# Reading the interface of a CarD minibinder

A histidine, whose ring can both pack against side chains and form hydrogen bonds, marks this site on CarD, an RNA polymerase-binding transcription factor from Bacillota. The binder facing it is a 75-residue miniprotein. Every structure and every shift in binding described here comes from computation, not measurement.

Target sequence: MYKIGDKIVYPMHGAGIIEAIEEREIFEETKPYYIMQIVSEGLQILIPVDKVDDIGVRTIVNQSVIDEMIESLKLPMDVMEKNWNRRYREHLERLKTGDIFEVAKVVKNLILLDRLKGLSTGEKKMLNNARNFIVSEMVLIQDKDKEEILDLINSSVQSEA

Starting binder: QSNYDLEVTFRIPRRDLFFRLLFFADDDGVDLSPYRNPNYRIVIIPVPDPDDDRDPDDDDALYFVIIRAIRLPSQ

Predicted complex (target, then binder):
Amino acid sequence: MYKIGDKIVYPMHGAGIIEAIEEREIFEETKPYYIMQIVSEGLQILIPVDKVDDIGVRTIVNQSVIDEMIESLKLPMDVMEKNWNRRYREHLERLKTGDIFEVAKVVKNLILLDRLKGLSTGEKKMLNNARNFIVSEMVLIQDKDKEEILDLINSSVQSEA
Amino acid sequence: QSNYDLEVTFRIPRRDLFFRLLFFADDDGVDLSPYRNPNYRIVIIPVPDPDDDRDPDDDDALYFVIIRAIRLPSQ
């Protein structure tokens, strides 16, 4: 059960704050909903209280986990599937976990791939989503400007060990 | 009575929940770009399909995803 003021992470959309718990009528049924405001976007998500665990919402991590995740960005590009469709699906599965280390792997590998040969339109959108996911959580933890965090992420991703 | 400049609803399986929202203006998606600015709040409401008998955590369980764009007052 989450409370007002809790900082939570919603899979694929990122981190935000529970601003309220309100009853809403959706499809002629009145139920309580968490009102979650996503950081850095004009995006609000209404989460049915009775279904919150089914969606995979989690609390934000702490600074030491962020530090470890940033260090993981410095690792070389992972060996990736050669087939484009399988590789793309593999990235999607990592993003769906909502796990910051899995999302970081997607960010690292796509940034490195972009530097090497460029990204498809779908891959650019995926990178933007994955990067914004991490940035939103870091903003809530570190109280830093979004641009400062983006610079840290980009500079941490290294082509060579 | 609702004052939404946009309201769309998708009916998708749980395994695809939010996937289509990541690729705005895709073949069967909705372009949210006009509403991604300080004049709007985008609201997303994932709700299990009341006519679906499956467990809501089943990957095949159907969800409605309602997306609304609400114009905010000028400040």
């Amino acid at each position: 059960m989450y409370k007002i003021g809790d900082k939570i992470v919603y899979p694929m959309h990122g981190a935000g704050i529970i601003e309220a718990i309100e009853e809403r009528e959706i499809f002629e049924e009145t139920k309580p909903y968490y009102i979650m405001q996503i950081v850095s976007e004009g995006l609000q998500i209404l989460i049915p209280v009775d279904k919150v665990d089914d969606i995979g919402v989690r609390t934000i991590v702490n600074q030491s986990v962020i530090d470890e995740m940033i260090e993981s960005l410095k690792l070389p590009m992972d060996v990736m599937e050669k087939n484009w469709n399988r590789r793309y699906r593999e990235h999607l599965e990592r993003l769906k976990t909502g796990d910051i280390f899995e999302v970081a792997k997607v960010v690292k590998n796509l940034i490195l791939l972009d530097r090497l040969k460029g990204l498809s339109t779908g891959e650019k959108k995926m990178l933007n989503n994955a990067r914004n996911f991490i940035v939103s959580e870091m903003v809530l933890i570190q109280d830093k400007d979004k641009e400062e965090i983006l610079d840290l992420i980009n500079s941490s991703v290294q082509s060579e060990a | 009575q609702s004052n939404y400049d946009l309201e769309v609803t998708f009916r998708i399986p749980r395994r695809d929940l939010f996937f289509r929202l990541l690729f705005f203006a895709d073949d069967d998606g909705v372009d949210l770009s006009p509403y991604r600015n300080p004049n709007y709040r985008i609201v997303i409401i994932p709700v299990p399909d009341p006519d679906d008998d499956r467990d809501p955590d089943d990957d095949d369980a159907l969800y409605f995803v309602i997306i609304r764009a609400i114009r905010l007052p000028s400040q």

In the starting model, that histidine, target His13, meets Leu21 in the binder's second helix. The binder's second strand pairs with the backbone of target Gly42, Gln44 and Leu46, while its third strand rests on target Phe27. Each variant is made from the running best and compared with it.

## 1. F23D

What is your call on F23D: keep, cut or indifferent? Keep; predicted binding improves greatly.

In the binder's second helix, Phe23 lies against target Tyr88 and Lys125. Asp23 instead forms a salt bridge with that lysine, suggesting that a complementary charge suits this spot better than a ring. Binder Arg20 and Leu21 also gain contacts with target His13. This variant becomes the running best.

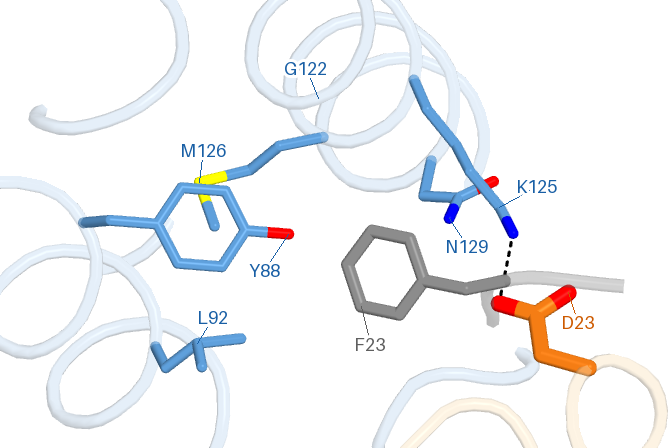
F23D near target Tyr88 and Lys125, with the old side chain gray, the new one orange and target residues blue. Only one of the repeated predictions is pictured each time, with dashes for its possible hydrogen bonds; the discussion ignores those that don't recur across predictions.

## 2. L21S and I44F

Is binding better after L21S and I44F, or not? Not. It is predicted to be far worse.

Binder Leu21 packs against target His13, and binder Ile44 against target Leu43 within the strand pairing. Serine offers less nonpolar surface and phenylalanine may crowd the strands, but the variant cannot be placed reliably on CarD, so neither explanation can be checked. Both mutations are dropped.

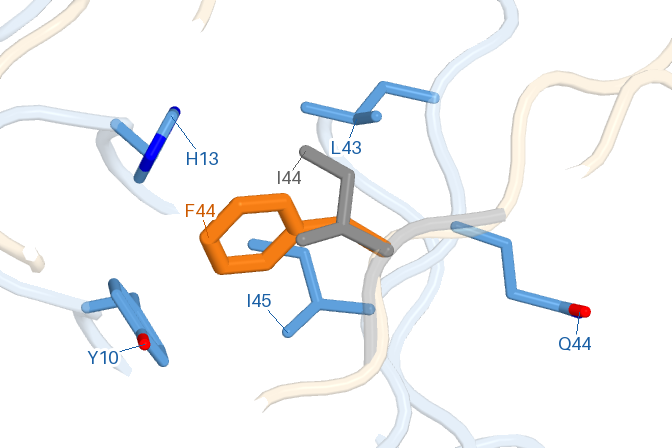
I44F beside target Tyr10, His13 and Leu43.

## 3. L21T and I45Y

What do you predict L21T and I45Y do to complex formation? It is predicted to be strongly disfavoured.

Threonine shortens the binder side chain that meets target His13. Tyrosine puts a large ring where binder Ile45 nestles among target Ile26, Tyr33 and Leu46. Either could spoil the fit, but no trustworthy model of the complex emerges. The running best stands.

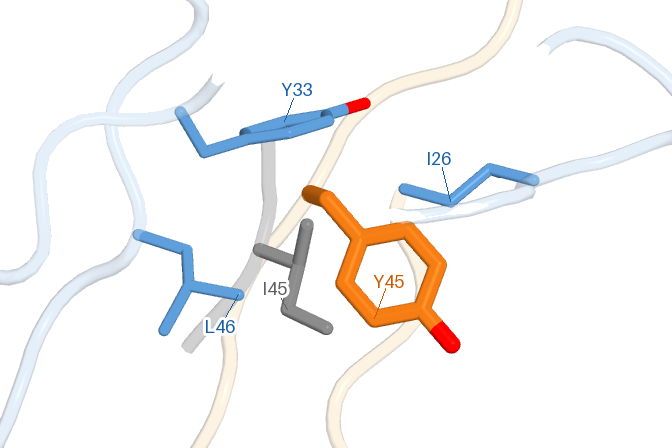
I45Y among target Ile26, Tyr33 and Leu46.

## 4. F19L and Y63W

Your verdict on F19L with Y63W? Beneficial, by prediction.

In a binder loop, Leu19 keeps phenylalanine's contact with target Leu92 and adds target Lys96. On the binder's third strand, Tyr63 only grazes target Lys51, whereas the broader Trp63 covers target Lys51, Asp54 and Ile55. The added packing plausibly helps, though neither mutation can claim the gain alone. Both are carried forward.

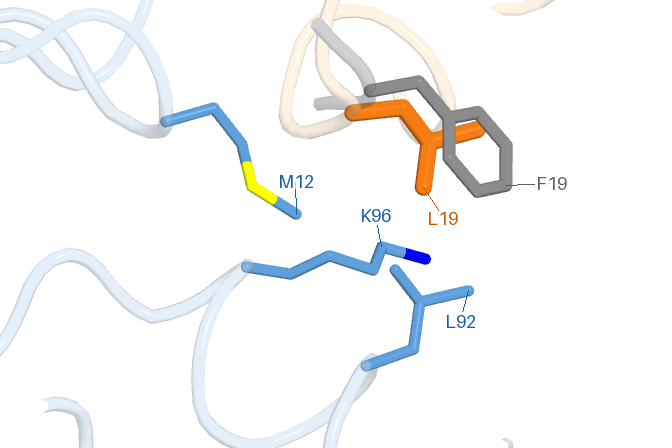
F19L near target Met12, Leu92 and Lys96.

## 5. D57G

Keep, cut or indifferent: where does D57G fall? Keep; modelled binding improves.

Binder Asp57 holds a negative charge close to target Asp54. Glycine removes that charge from the loop and hardly meets the target, so relief of repulsion is the likely benefit, even though binder Asp55 now approaches the same aspartate. D57G joins the running best.

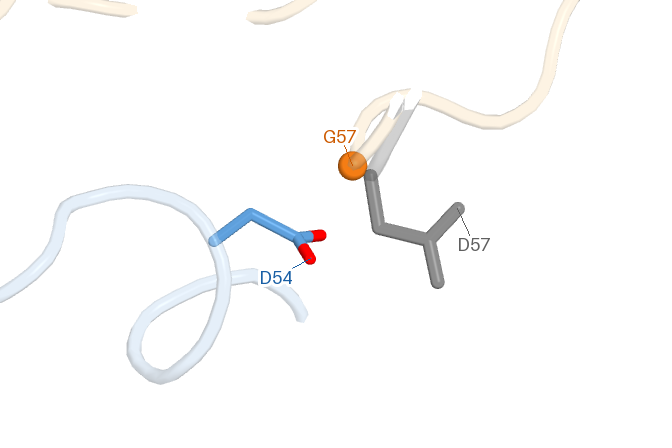
D57G next to target Asp54.

## 6. R20T and R41N

Does binding improve after R20T and R41N, or not? It does not; it is predicted to worsen.

The binder's loop residue Arg20 packs against and hydrogen-bonds to target His13, and forms a salt bridge with target Glu41. Thr20 makes only glancing contact. On the second strand, binder Asn41 retains arginine's packing against target Gln44 and adds a hydrogen bond. The lost loop contacts might matter, but this pair cannot separate the effects. Neither mutation stays.

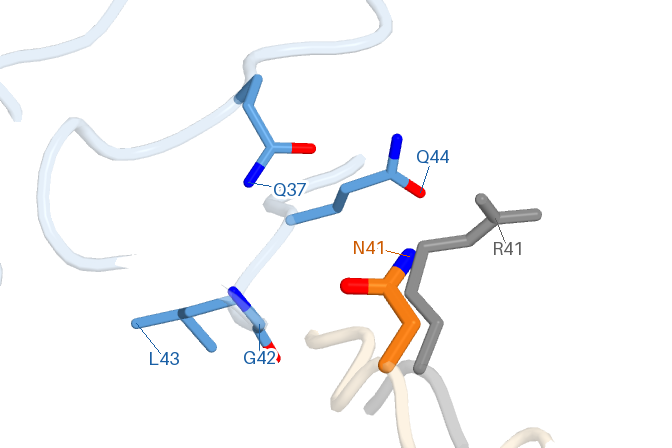
R41N beside target Gly42, Leu43 and Gln44.

## 7. L19Y

How would you expect L19Y to affect complex formation? It is predicted to leave it about the same.

Binder Leu19 touches target Leu92 and Lys96, while Tyr19 retains only the lysine. The salt bridge from binder Arg20 to target Glu41 also disappears. A ring lying along lysine's hydrocarbon stem may be an adequate substitute, but the running best keeps leucine.

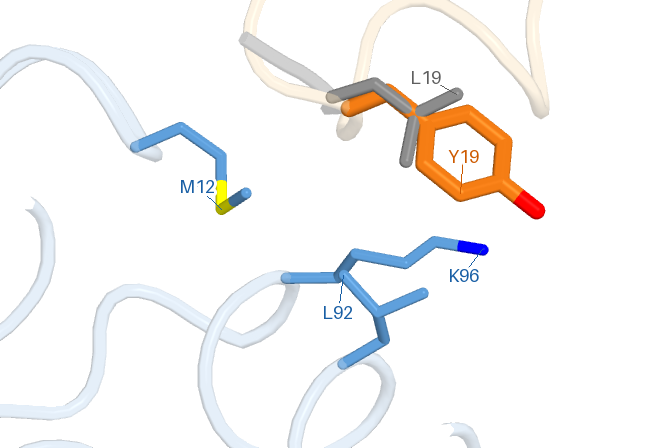
L19Y near target Met12, Leu92 and Lys96.

## 8. R41Q

What is the verdict on R41Q? Neutral, as computed.

Like arginine, binder Gln41 rests against target Gln44. It adds a hydrogen bond to the backbone of target Gly42, while binder Ile42 loses its own bond to that glycine. The exchange may roughly cancel, and a positive charge seems unnecessary here. The running best is unchanged.

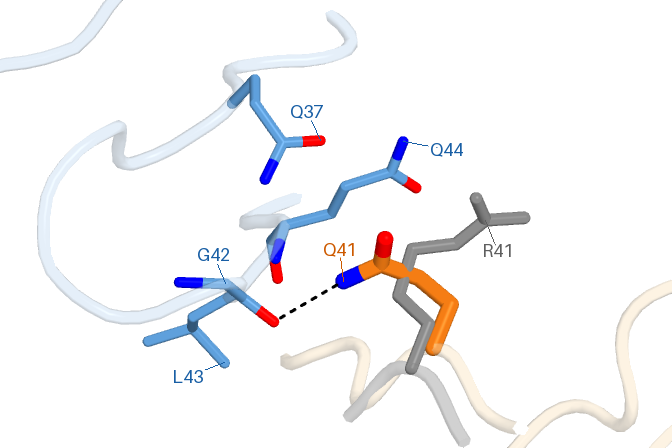
R41Q alongside target Gln37, Gly42 and Gln44.

## 9. R20P

Would you keep R20P, cut it or be indifferent? Indifferent; predicted binding is essentially flat.

Binder Pro20 gives up arginine's contacts with target His13 and Glu41 and settles against target Met12. In the binder's first helix, Arg14 gains a hydrogen bond to the backbone of target Ile55, and Leu17 and Phe18 engage target Tyr10. These gains may offset the losses. The mutation is not carried forward.

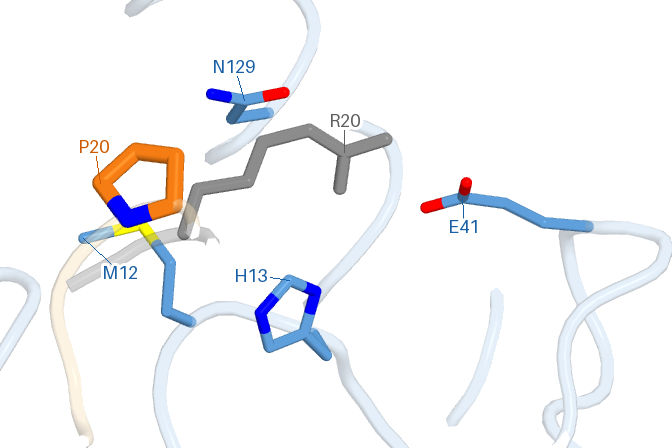
R20P amid target Met12, His13 and Glu41.

## 10. L17E and R20K

Is binding better with L17E and R20K, or not? No, the prediction is much worse.

Binder Leu17 skims target Tyr10 and Ile55. Glu17 hydrogen-bonds to that tyrosine, while binder Lys20 holds none of arginine's contacts. Binder Phe18, Leu19 and Leu21 each lose some packing. A charge beside nonpolar surface may unsettle this stretch, although the blame cannot be divided between the mutations. Both are discarded.

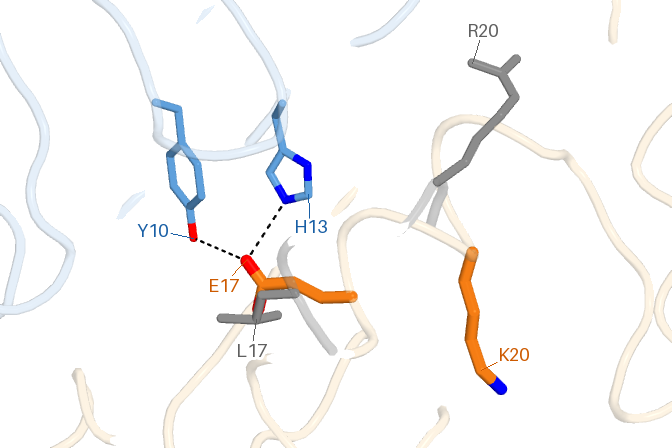
L17E and R20K near target Tyr10 and His13, with the old binder laid onto the new pose.

## 11. D23W

What outcome do you predict for complex formation after D23W? It is computed to be heavily disfavoured.

Binder Trp23 spreads over target Met12, Leu92, Leu95 and Met126, but forfeits the salt bridge to target Lys125. Both phenylalanine and tryptophan fare far worse than aspartate here, which suggests that a small, oppositely charged side chain is worth more than broad hydrophobic contact. Asp23 stays.

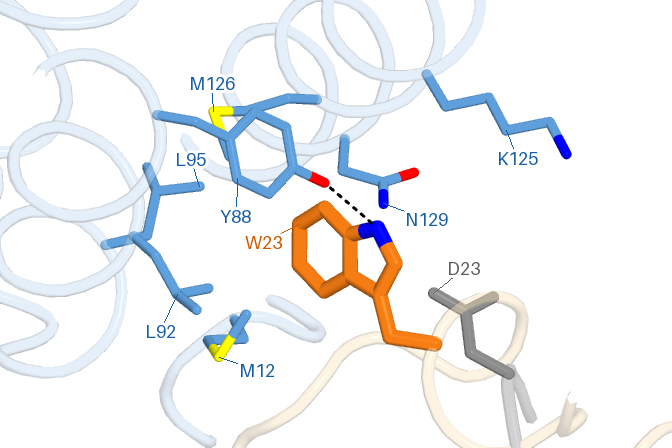
D23W among target Met12, Leu92, Leu95, Lys125 and Met126.

## 12. P46D

And the verdict on P46D? Severely detrimental to predicted binding.

Pro46, in the binder's second strand, sits against target Ile45. Aspartate trades that packing for a hydrogen bond to target Tyr10, and binder Asp23 loses its salt bridge to target Lys125. The new bond probably cannot repay the cost of drawing a carboxylate out of water onto a nonpolar patch. Proline is retained.

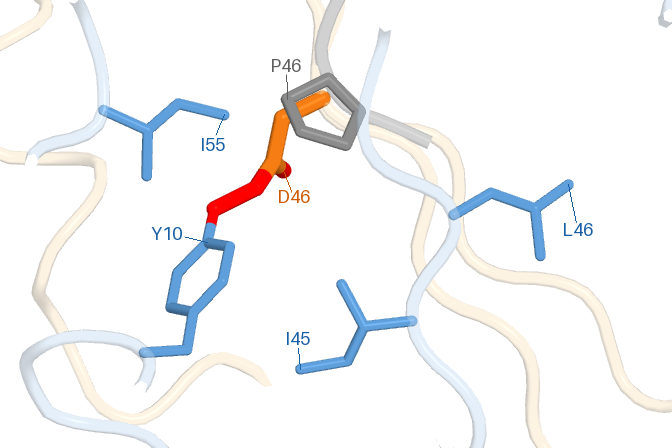
P46D near target Tyr10, Ile45 and Ile55.

## 13. R41I and W63I

How do you call R41I with W63I: keep, cut or indifferent? Cut; modelled binding worsens sharply.

Binder Ile41 extends arginine's packing from target Gln44 to target Gly42 and Leu43. Binder Ile63, however, finds no lasting partner where tryptophan covers target Asp54 and Ile55, and binder Phe18 also leaves that isoleucine. The missing ring is a plausible cause, though this variant alone cannot establish it.

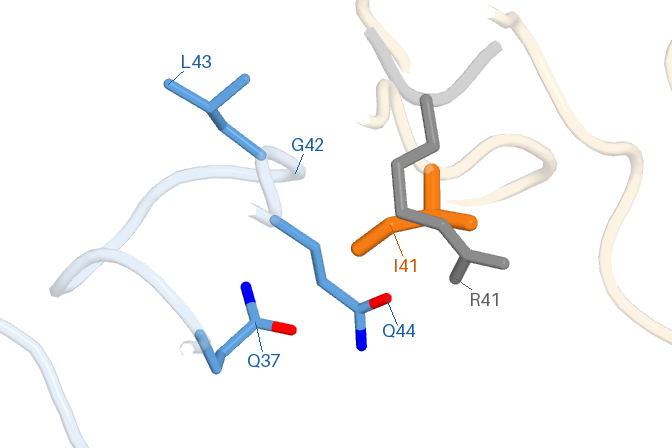
R41I beside target Gly42, Leu43 and Gln44.

## 14. R41I

Is binding better after R41I alone, or not? Not better; it is predicted to be about unchanged.

Binder Ile41 again contacts target Gly42, Leu43 and Gln44, with no evident advantage over arginine, which stays. Since this mutation is tolerated alone, the previous variant's large loss points to W63I and to the value of a broad ring at binder position 63.

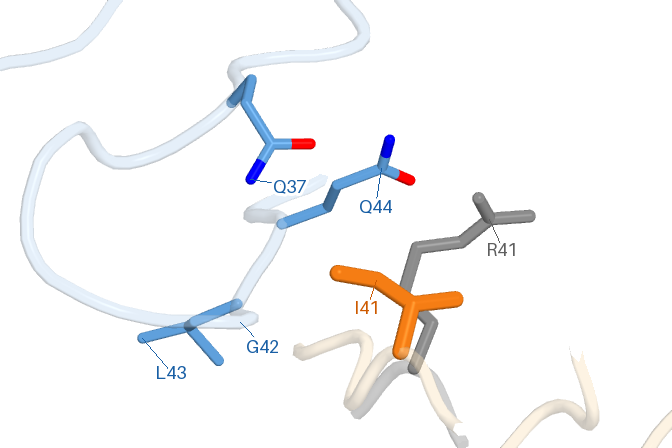
R41I with target Gln37, Gly42, Leu43 and Gln44.

## 15. F18Y

Can you predict the effect of F18Y on complex formation? Formation is predicted to be disfavoured.

In the binder's first helix, Phe18 fits among target Pro11, Ile55, Gly56 and Lys96. Tyr18 keeps the proline and lysine but loses the isoleucine and glycine. Its added hydroxyl may be too polar or too bulky for the same seat. Phenylalanine remains.

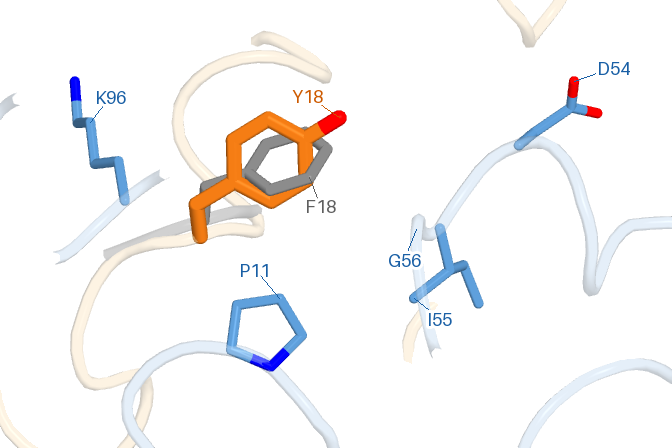
F18Y among target Pro11, Ile55, Gly56 and Lys96.

## 16. L17Y

Which verdict does L17Y receive? Highly detrimental, according to the prediction.

Binder Tyr17 presses against target Ile55, which leucine only brushes. Meanwhile binder Arg20 loses its packing on target His13 and its salt bridge to target Glu41, and binder Leu21 leaves target Tyr10. The larger ring seems to gain its contact by displacing its neighbours. Leucine is kept.

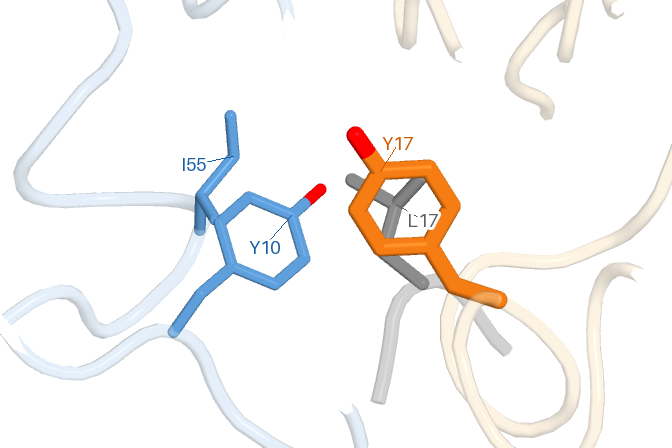
L17Y next to target Tyr10 and Ile55.

## 17. I44Q

Is I44Q one to keep, cut or shrug at? Cut; expected binding falls steeply.

The new glutamine preserves the binder's backbone hydrogen bonds to target Gln44 and Leu46, but loses isoleucine's packing against target Leu43. Contacts also shift around binder Phe18, Leu19 and Leu21. Backbone pairing is apparently not enough without a well-fitted nonpolar side chain alongside it.

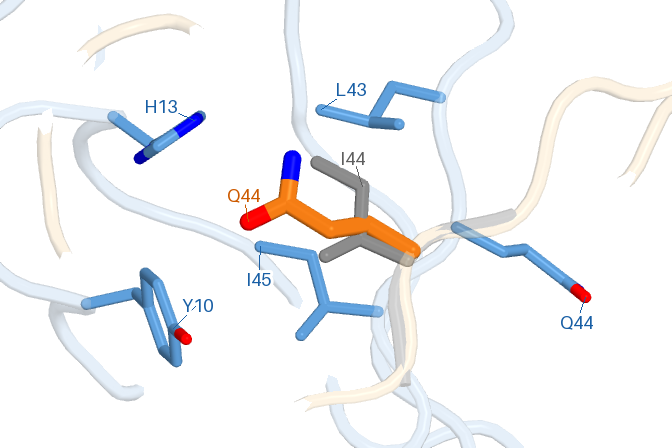
I44Q near target Tyr10, Leu43 and Gln44.

## 18. R20M and F64S

Do R20M and F64S make binding better, or not? Not better; computed binding stays about level.

Binder Met20 replaces arginine's polar bonds with packing against target Met12, His13 and Asn129. On the third strand, binder Ser64 still touches target Phe27, as phenylalanine does, and binder Ile66 gains contact with target Ile26. Both mutated positions look tolerant, although opposing effects could be cancelling. Neither mutation is adopted.

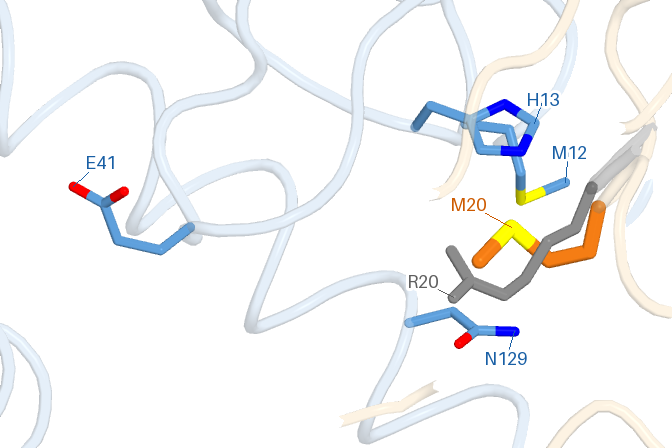
R20M amid target Met12, His13, Glu41 and Asn129.

## The overall best

Variant 5, carrying F19L, F23D, D57G and Y63W, is the overall best. Its interface is modelled with confidence, and it is predicted to bind far better than the start.

Final binder: QSNYDLEVTFRIPRRDLFLRLLDFADDDGVDLSPYRNPNYRIVIIPVPDPDDDRDPGDDDALWFVIIRAIRLPSQ

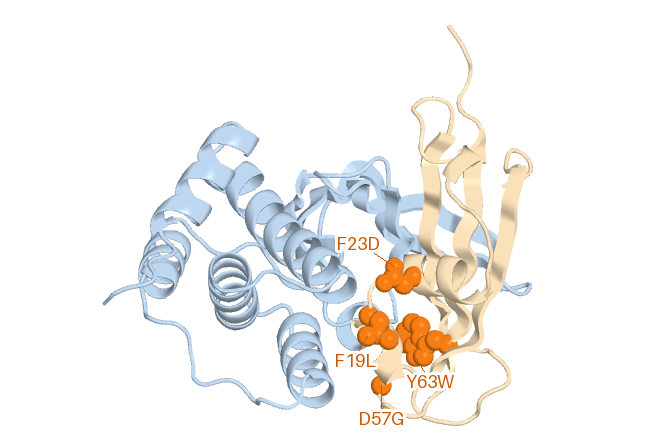
The whole final complex, with CarD pale blue, the binder pale orange and side chains that differ from the start as orange spheres.

## What CarD wants from a binder

The predictions favour a binder strand paired with the backbone of target Gly42, Gln44 and Leu46 and supported by nonpolar side chains, notably binder Ile44 and Pro46. They also favour an unsubstituted phenyl ring at binder position 18 and a broad aromatic at 63, both reaching target Ile55. Binder Leu21 and Ile45 seem worth preserving, though each is changed only alongside another mutation.

Charge appears to help where it complements the target: the models prefer aspartate at binder position 23, facing target Lys125, and an uncharged residue at binder position 57, near target Asp54. Binder positions 19, 20 and 41 accept some substitutions without gain, although threonine at 20 combined with asparagine at 41 fares worse.

On the binder, the predictions argue against aromatic bulk at 17 or 23, a ring hydroxyl at 18, a polar side chain at 44 and an acid at 46. They also give little reward for a new contact that comes at the expense of the packing around target Tyr10 and His13.